Substitutions in a minibinder against an Aquimarina HEAT repeat protein

The target was a HEAT repeat domain-containing protein from Aquimarina.

Target sequence: MKNQLVKILNNWDGKHIEYLINCYDQYADDNTFFDILIEITYGQTELQTATTWIIKHHYDGKKSLSESLADQLLSSINQLKNWGAKLHILQLLPKIHITKNTVNPVDQFVRKCLNDDNKFVRAWSYQGLYEVSKHIPEYESELRSLCKRAMQTESASIRSRVRKVLSILDDSKNDISHKIQQ

Starting binder sequence: QKVNDYFAEQQVEALQADADDEEQKREFLAELLANPSQYEYLRQYIESNDKPDLLALYEEVLEEIDQ

Co-folded model of the target and the binder:
Amino acid sequence: MKNQLVKILNNWDGKHIEYLINCYDQYADDNTFFDILIEITYGQTELQTATTWIIKHHYDGKKSLSESLADQLLSSINQLKNWGAKLHILQLLPKIHITKNTVNPVDQFVRKCLNDDNKFVRAWSYQGLYEVSKHIPEYESELRSLCKRAMQTESASIRSRVRKVLSILDDSKNDISHKIQQ
Amino acid sequence: QKVNDYFAEQQVEALQADADDEEQKREFLAELLANPSQYEYLRQYIESNDKPDLLALYEEVLEEIDQ
């Protein structure tokens, strides 16, 4: 399966998402599919955008990875190089379980993304830092300051996402309180 | 047949999810359309996914930039 998937993903033109949807529909029911996708993600940098898109698509369909696979994906998160791959995983962070074993690599990754050349990666890094703050409540004050600065310094697309993060933070009964209480 | 360009999908989905009102949508679109290479991909995506209100806004912003 791995060699076949690598061949399929190498033929993606980087533009037509239905090619990736068809790949997902053909293979996602195989018990080894996501194990292989994560292996490809961290073994072949040029395929990261495609594989992370498929993983995000799975979650967008209200499905998930096993806890073990989620840990594998997030433990190596700092090996993501392509801006599309970074974006897909940042957008996944609200839906995927971050554990005590993965919060540190996710924190490092998100903070690097705050300075990424790609504007969508920067925008979603503020959301990513919010997801980290659910595990590190001390980060809330820093995140508020970063968001307020971004509202003065970043472009319209980034400000739109940052506005969403600030709205979440201004709700004192937000996800942080819920996550801590369990 | 639908045309689902990866870059156009990312940009339009972000606009629709994140821009709350028409003023924010116009600013977001103006940013996207600052690069003329994006025009055809964005138009094709918006038309293919049946977003007529967004298409109308796209046309207004593009005309303001080009003229």

All structures and effects on binding were computed predictions, not measurements.

Round 1 made K2→E, A14→N and D18→S in the binder. K2 had grazed target E18, A14 lay against F120, and D18 formed a salt bridge with R161. With these substitutions, predicted binding came out far stronger, and the variant became the parent. N14 kept the F120 contact and hydrogen-bonded to target Q91 and W124, while S18 hydrogen-bonded to R161 and E2 grazed K15. Asparagine's amide, reaching polar groups that alanine could not, plausibly contributed.

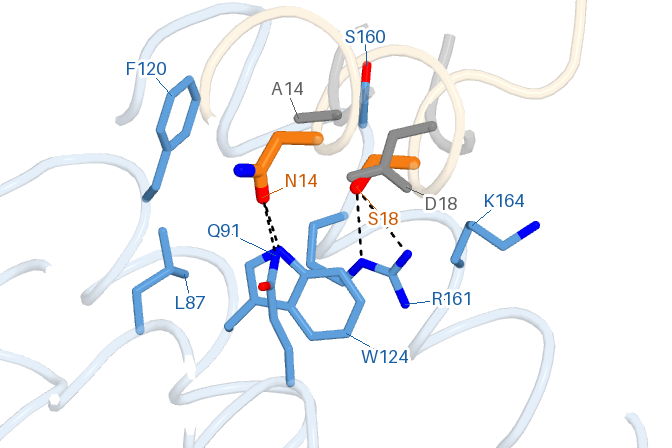
D18→S and A14→N near target Q91, F120, W124 and R161, with old side chains gray, new ones orange and target residues blue. Each close-up shows one of several predicted models, with close polar atoms joined by dashes; a bond that most other predictions lack is treated as absent in the text.

Round 2 tried N4→H, A17→L, E27→D and F28→A, where the old residues touched target K15, W124, R159 and the F120/S157 surface, respectively. The variant was flagged as probably far looser than the parent, which was kept. It had no reliable placement, perhaps because alanine removed the ring resting on F120 or leucine crowded W124.

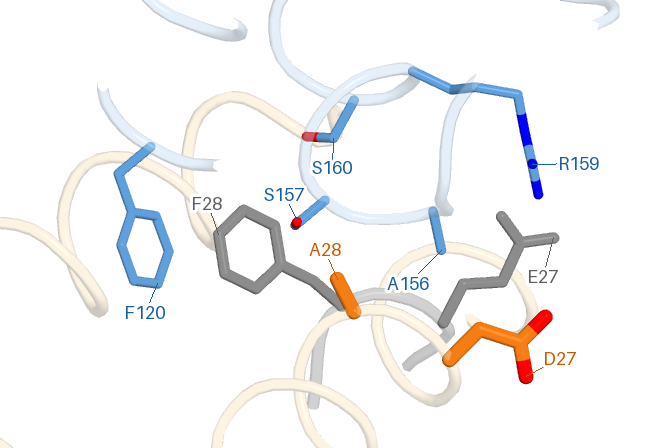
E27→D and F28→A near target F120, S157 and R159.

Round 3 combined E9→D, Q10→K, Q11→H and N14→R along the first helix, which met target I17, W53, W83, F120, Q91 and W124 at these positions. The model suggested that the set loosened binding greatly, and it was discarded. No dependable complex emerged. Long cationic side chains may have suited this largely aromatic surface poorly.

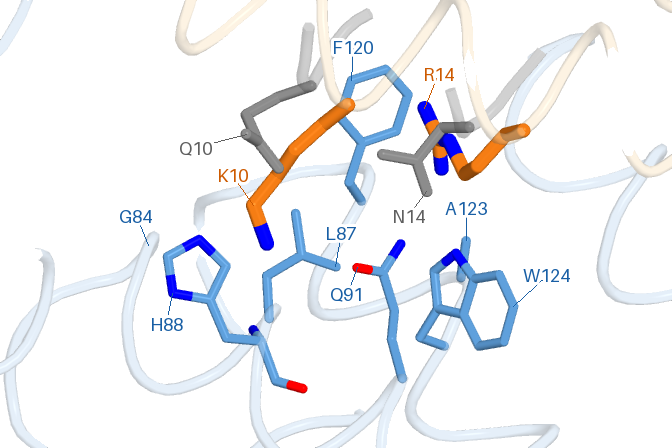
N14→R and Q10→K, overlaid on the parent's pose, near target L87, Q91, F120 and W124.

Round 4 introduced E2→D, D20→E, E27→Q and F28→M. E2 grazed target K15, D20 and E27 paired with K164 and R159, and F28 rested on F120 and S157. Swapping these in gave a much weaker predicted binder, leaving the parent in place. Its position was unresolved, and losing both a charge and an aromatic ring from the second helix was one possible cause.

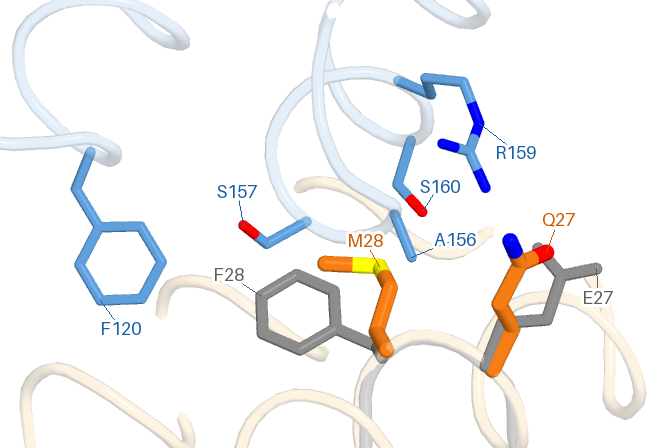
F28→M and E27→Q, overlaid on the parent's pose, near target F120, S157 and R159.

Round 5 tested E9→D, Q10→R and Q24→P. E9 lay against target I17 and hydrogen-bonded to W53, Q10 touched W83, and Q24 hydrogen-bonded to R163. Under this variant, interaction was predicted to be strongly disfavoured, and it was dropped. The model could not place it with confidence. Aspartate might have fallen short of W53, and proline might have distorted the second helix.

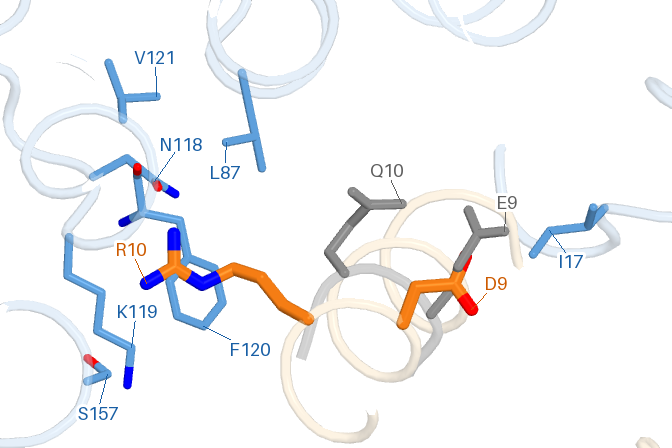
Q10→R and E9→D, overlaid on the parent's pose, near target I17, L87 and F120.

Round 6 made Q10→L, A19→L and E31→S. Q10 touched target W83 and A19 brushed S160, while E31 paired with K119 and hydrogen-bonded across S155, A156 and S157. With these changes, modelled binding came out far weaker, and the parent stayed. No trustworthy pose was found. Serine, short and neutral, probably could not replace the glutamate's network.

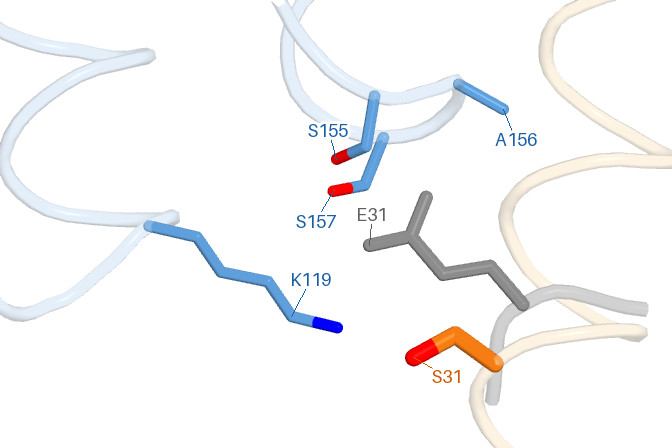
E31→S, overlaid on the parent's pose, near target K119 and S155 to S157.

Round 7 tried V3→Y, D5→E and D53→E. V3 rested on target H16, D5 touched I17 and made a backbone hydrogen bond with K15, and D53 had no stable contact. The variant was judged probably far looser and was set aside. The binder shifted: Y3 reached target T49, E5 disengaged, and binder Y6 lost W12 and K15. The contacts did not reveal which substitution prompted the move.

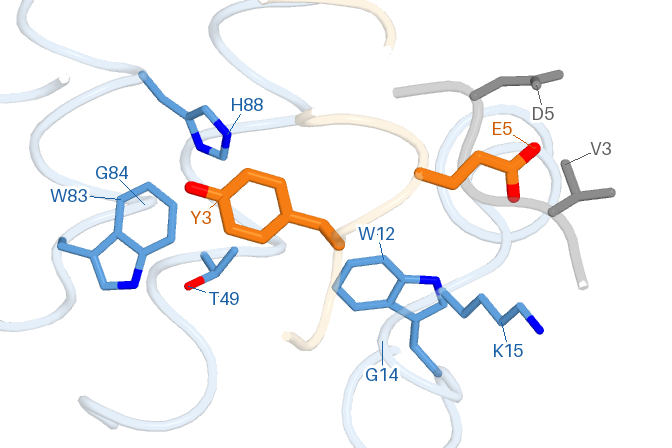
V3→Y and D5→E near target W12, K15 and T49, with the parent overlaid on the new pose.

Round 8 combined D5→N, E9→L, A17→V and E31→R, at positions touching target K15 and I17, W53, W124, and K119 and S157, respectively. The prediction was of greatly loosened binding, so none was retained. The complex remained uncertain, but arginine would have faced the like charge of K119, and leucine could not hydrogen-bond to W53.

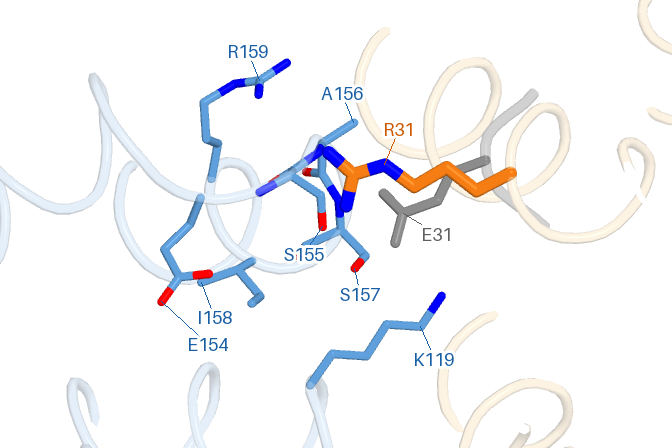
E31→R, overlaid on the parent's pose, near target K119 and S155 to S157.

Round 9 introduced Y6→V, N14→L, F28→N and E31→Y. Y6 sat among target W12, K15, T49, W53 and W83 and hydrogen-bonded to H88. The others engaged Q91 and W124, F120, and K119, respectively. These swaps left a far weaker predicted binder, which was rejected. It lacked a credible pose, presumably because several anchors went at once.

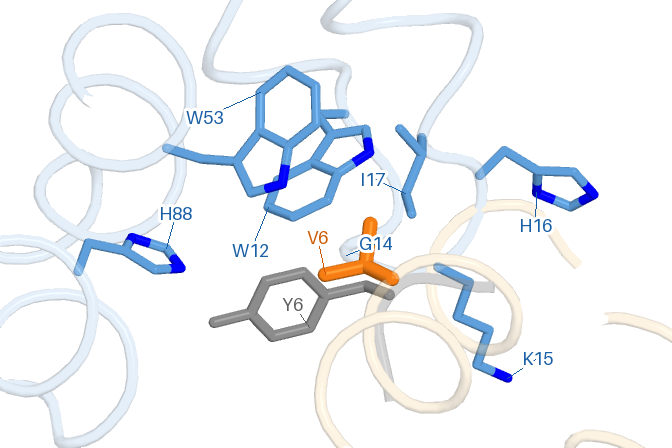
Y6→V, overlaid on the parent's pose, near target W12, W53 and H88.

Round 10 tested E2→H, D5→L, E27→M and E31→K. E2 and D5 lay by target K15, while E27 and E31 formed salt bridges with R159 and K119. Interaction was expected to be heavily disfavoured, and the parent remained. No firm arrangement was obtained. Removing four acids beside basic target residues likely spoiled the charge match.

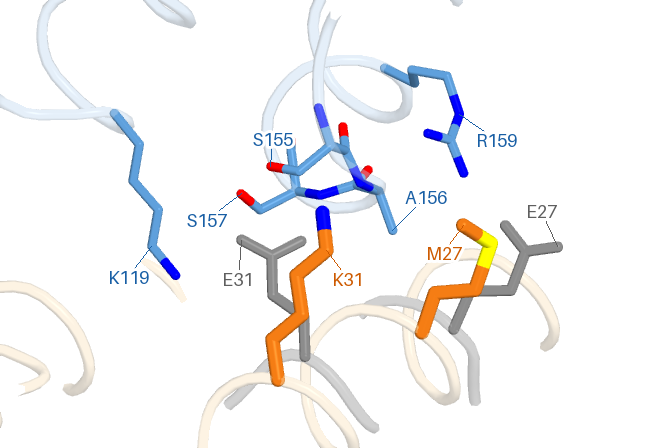
E31→K and E27→M, overlaid on the parent's pose, near target K119, S157 and R159.

Round 11 made V3→Y, E9→Q, Q11→M and Y41→S. V3 touched target H16, E9 met I17 and W53, Q11 lay on F120, and Y41 had no lasting contact. With this set, predicted binding came out stronger, giving a new parent. Q9 preserved the W53 hydrogen bond, so a charge seemed unnecessary there, and M11 offered F120 a plausibly better, nonpolar partner. Y3 only skimmed K15 and H16, while binder D5 gained a hydrogen bond to the I17 backbone.

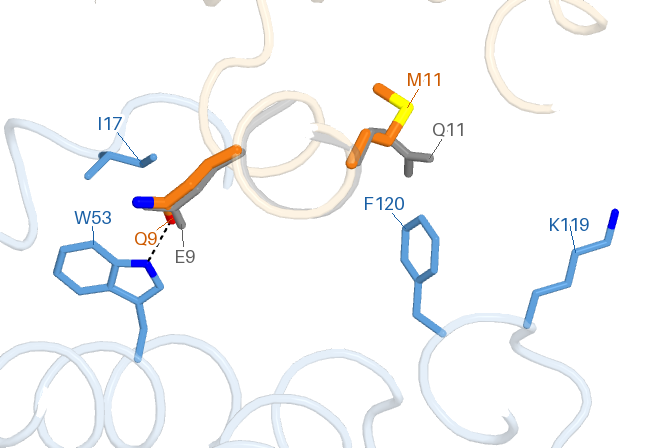
E9→Q and Q11→M near target I17, W53 and F120.

Round 12 tried Q10→V, M11→I and E27→D, whose predecessors contacted target W83, F120 and R159, respectively. Binding was flagged as probably indistinguishable from that of the parent, which was kept. V10 added F120 to its W83 contact and I11 stayed on F120, but the shorter D27 lost the salt bridge. Gain and loss may have cancelled. The result also argued against E27→D alone explaining round 2.

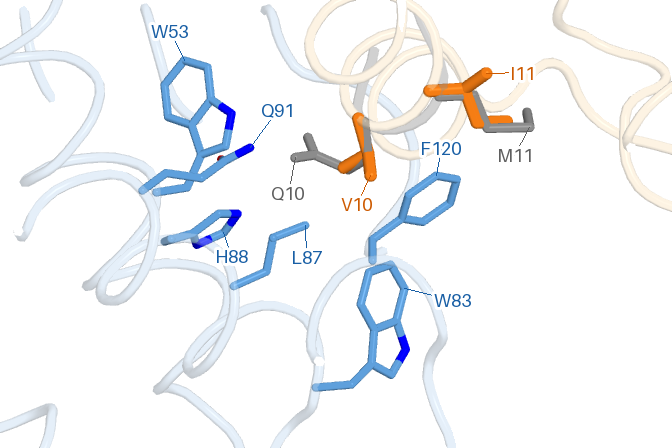
Q10→V and M11→I near target W83, L87 and F120.

Round 13 combined Q1→H, D5→E, Q10→I and Y39→W. Q1 and Y39 made no persistent contact, D5 ran along target K15 to I17, and Q10 touched W83. The modelled complex suggested tighter binding, and this variant became the parent. I10 spanned target W83, L87 and F120, a hydrophobic patch that probably suited it better than glutamine, although no substitution was isolated. E5 kept the hydrogen bonds to K15 and I17, H1 brushed K15 and H16, and binder Y6 lost W83. The parent now held both V3→Y and D5→E, so that pair was not inherently harmful despite round 7.

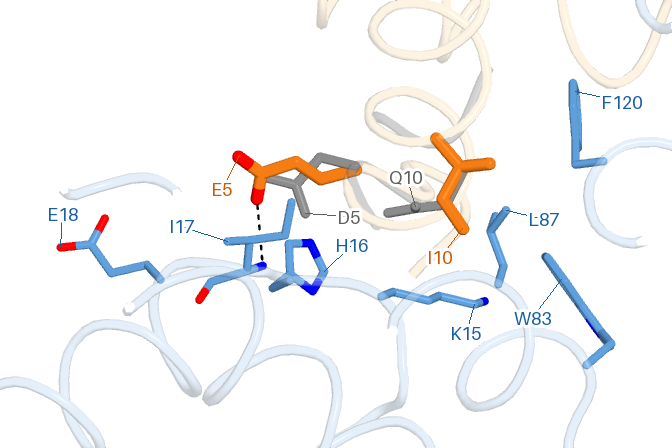
D5→E and Q10→I near target K15, I17, W83, L87 and F120.

Round 14 introduced E5→W, Y6→T and F28→Y. E5 hydrogen-bonded to the target backbone at K15 and I17, Y6 occupied the W12/W53/H88 pocket, and F28 lay on F120. The swaps produced a far weaker predicted binder and were not adopted. Its placement was unreliable. Threonine, like valine earlier, was probably too small for the pocket.

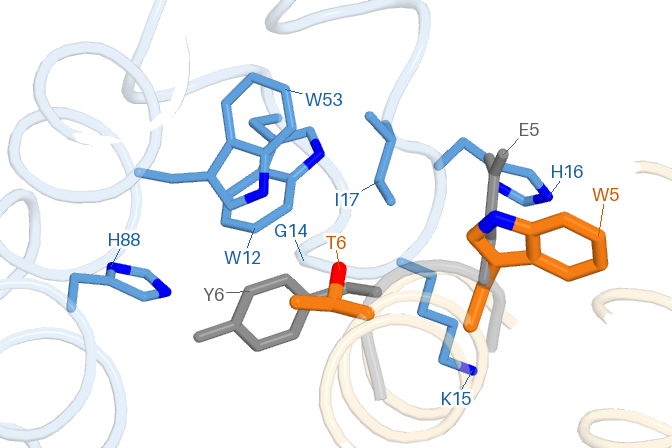
Y6→T and E5→W, overlaid on the parent's pose, near target W12, K15, W53 and H88.

Round 15 tested Y6→L, E13→K and Q24→R. Y6 filled the same pocket, E13 paired with target K56 while lying near D60, and Q24 hydrogen-bonded to R163. Under this variant, interaction was predicted to be sharply disfavoured, and the parent stood. No convincing complex formed. Leucine lacked tyrosine's ring and hydroxyl, and the new positive charges may have been repelled by K56 and R163.

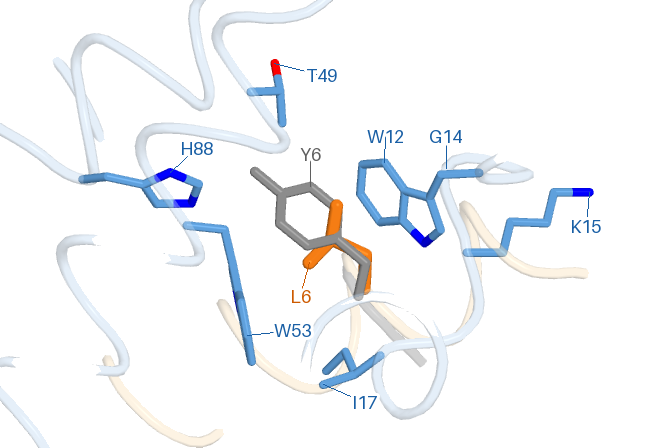
Y6→L, overlaid on the parent's pose, near target W12, T49, W53 and H88.

The best design was that of round 13, which also carried the substitutions of rounds 1 and 11. It had a confidently modelled interface and was predicted to bind far better than the start.

Final binder sequence: HEYNEYFAQIMVENLQASADDEEQKREFLAELLANPSQWESLRQYIESNDKPDLLALYEEVLEEIDQ

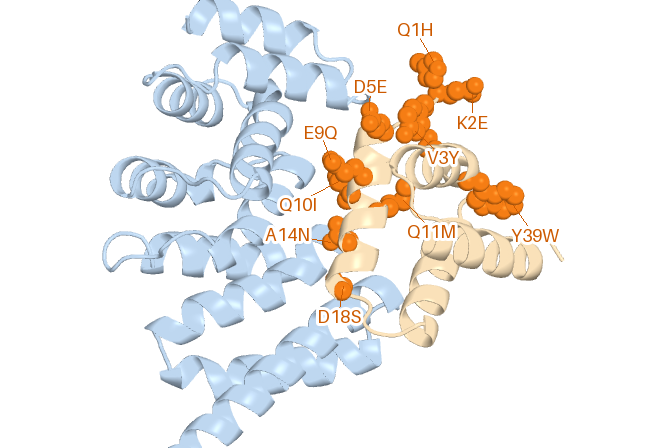
The final complex, with the target pale blue, the binder pale orange and side chains differing from the start as orange spheres.

Because substitutions always came in groups, the preferences at individual positions remained inferences. Along the binder's first helix, the predictions favoured tyrosine at 6 for the target's W12/W53/H88 pocket, and a side chain at 9, such as glutamine, long and polar enough to hydrogen-bond to W53. They also favoured isoleucine at 10 and methionine at 11 against the W83/L87/F120 patch, asparagine at 14 for Q91 and W124, alanine at 17, and serine at 18 beside R161. Further along, they favoured phenylalanine at 28 on target F120, glutamine at 24 by R163, and glutamate at 31 for K119 and S155 to S157. Acids at 13, 20 and 27 matched target K56, K164 and R159, although the last salt bridge appeared negotiable. The changes to avoid, on these predictions, were replacing Y6, F28 or E31, enlarging A17, and placing positive charge at 10, 14 or opposite the target's lysines and arginines.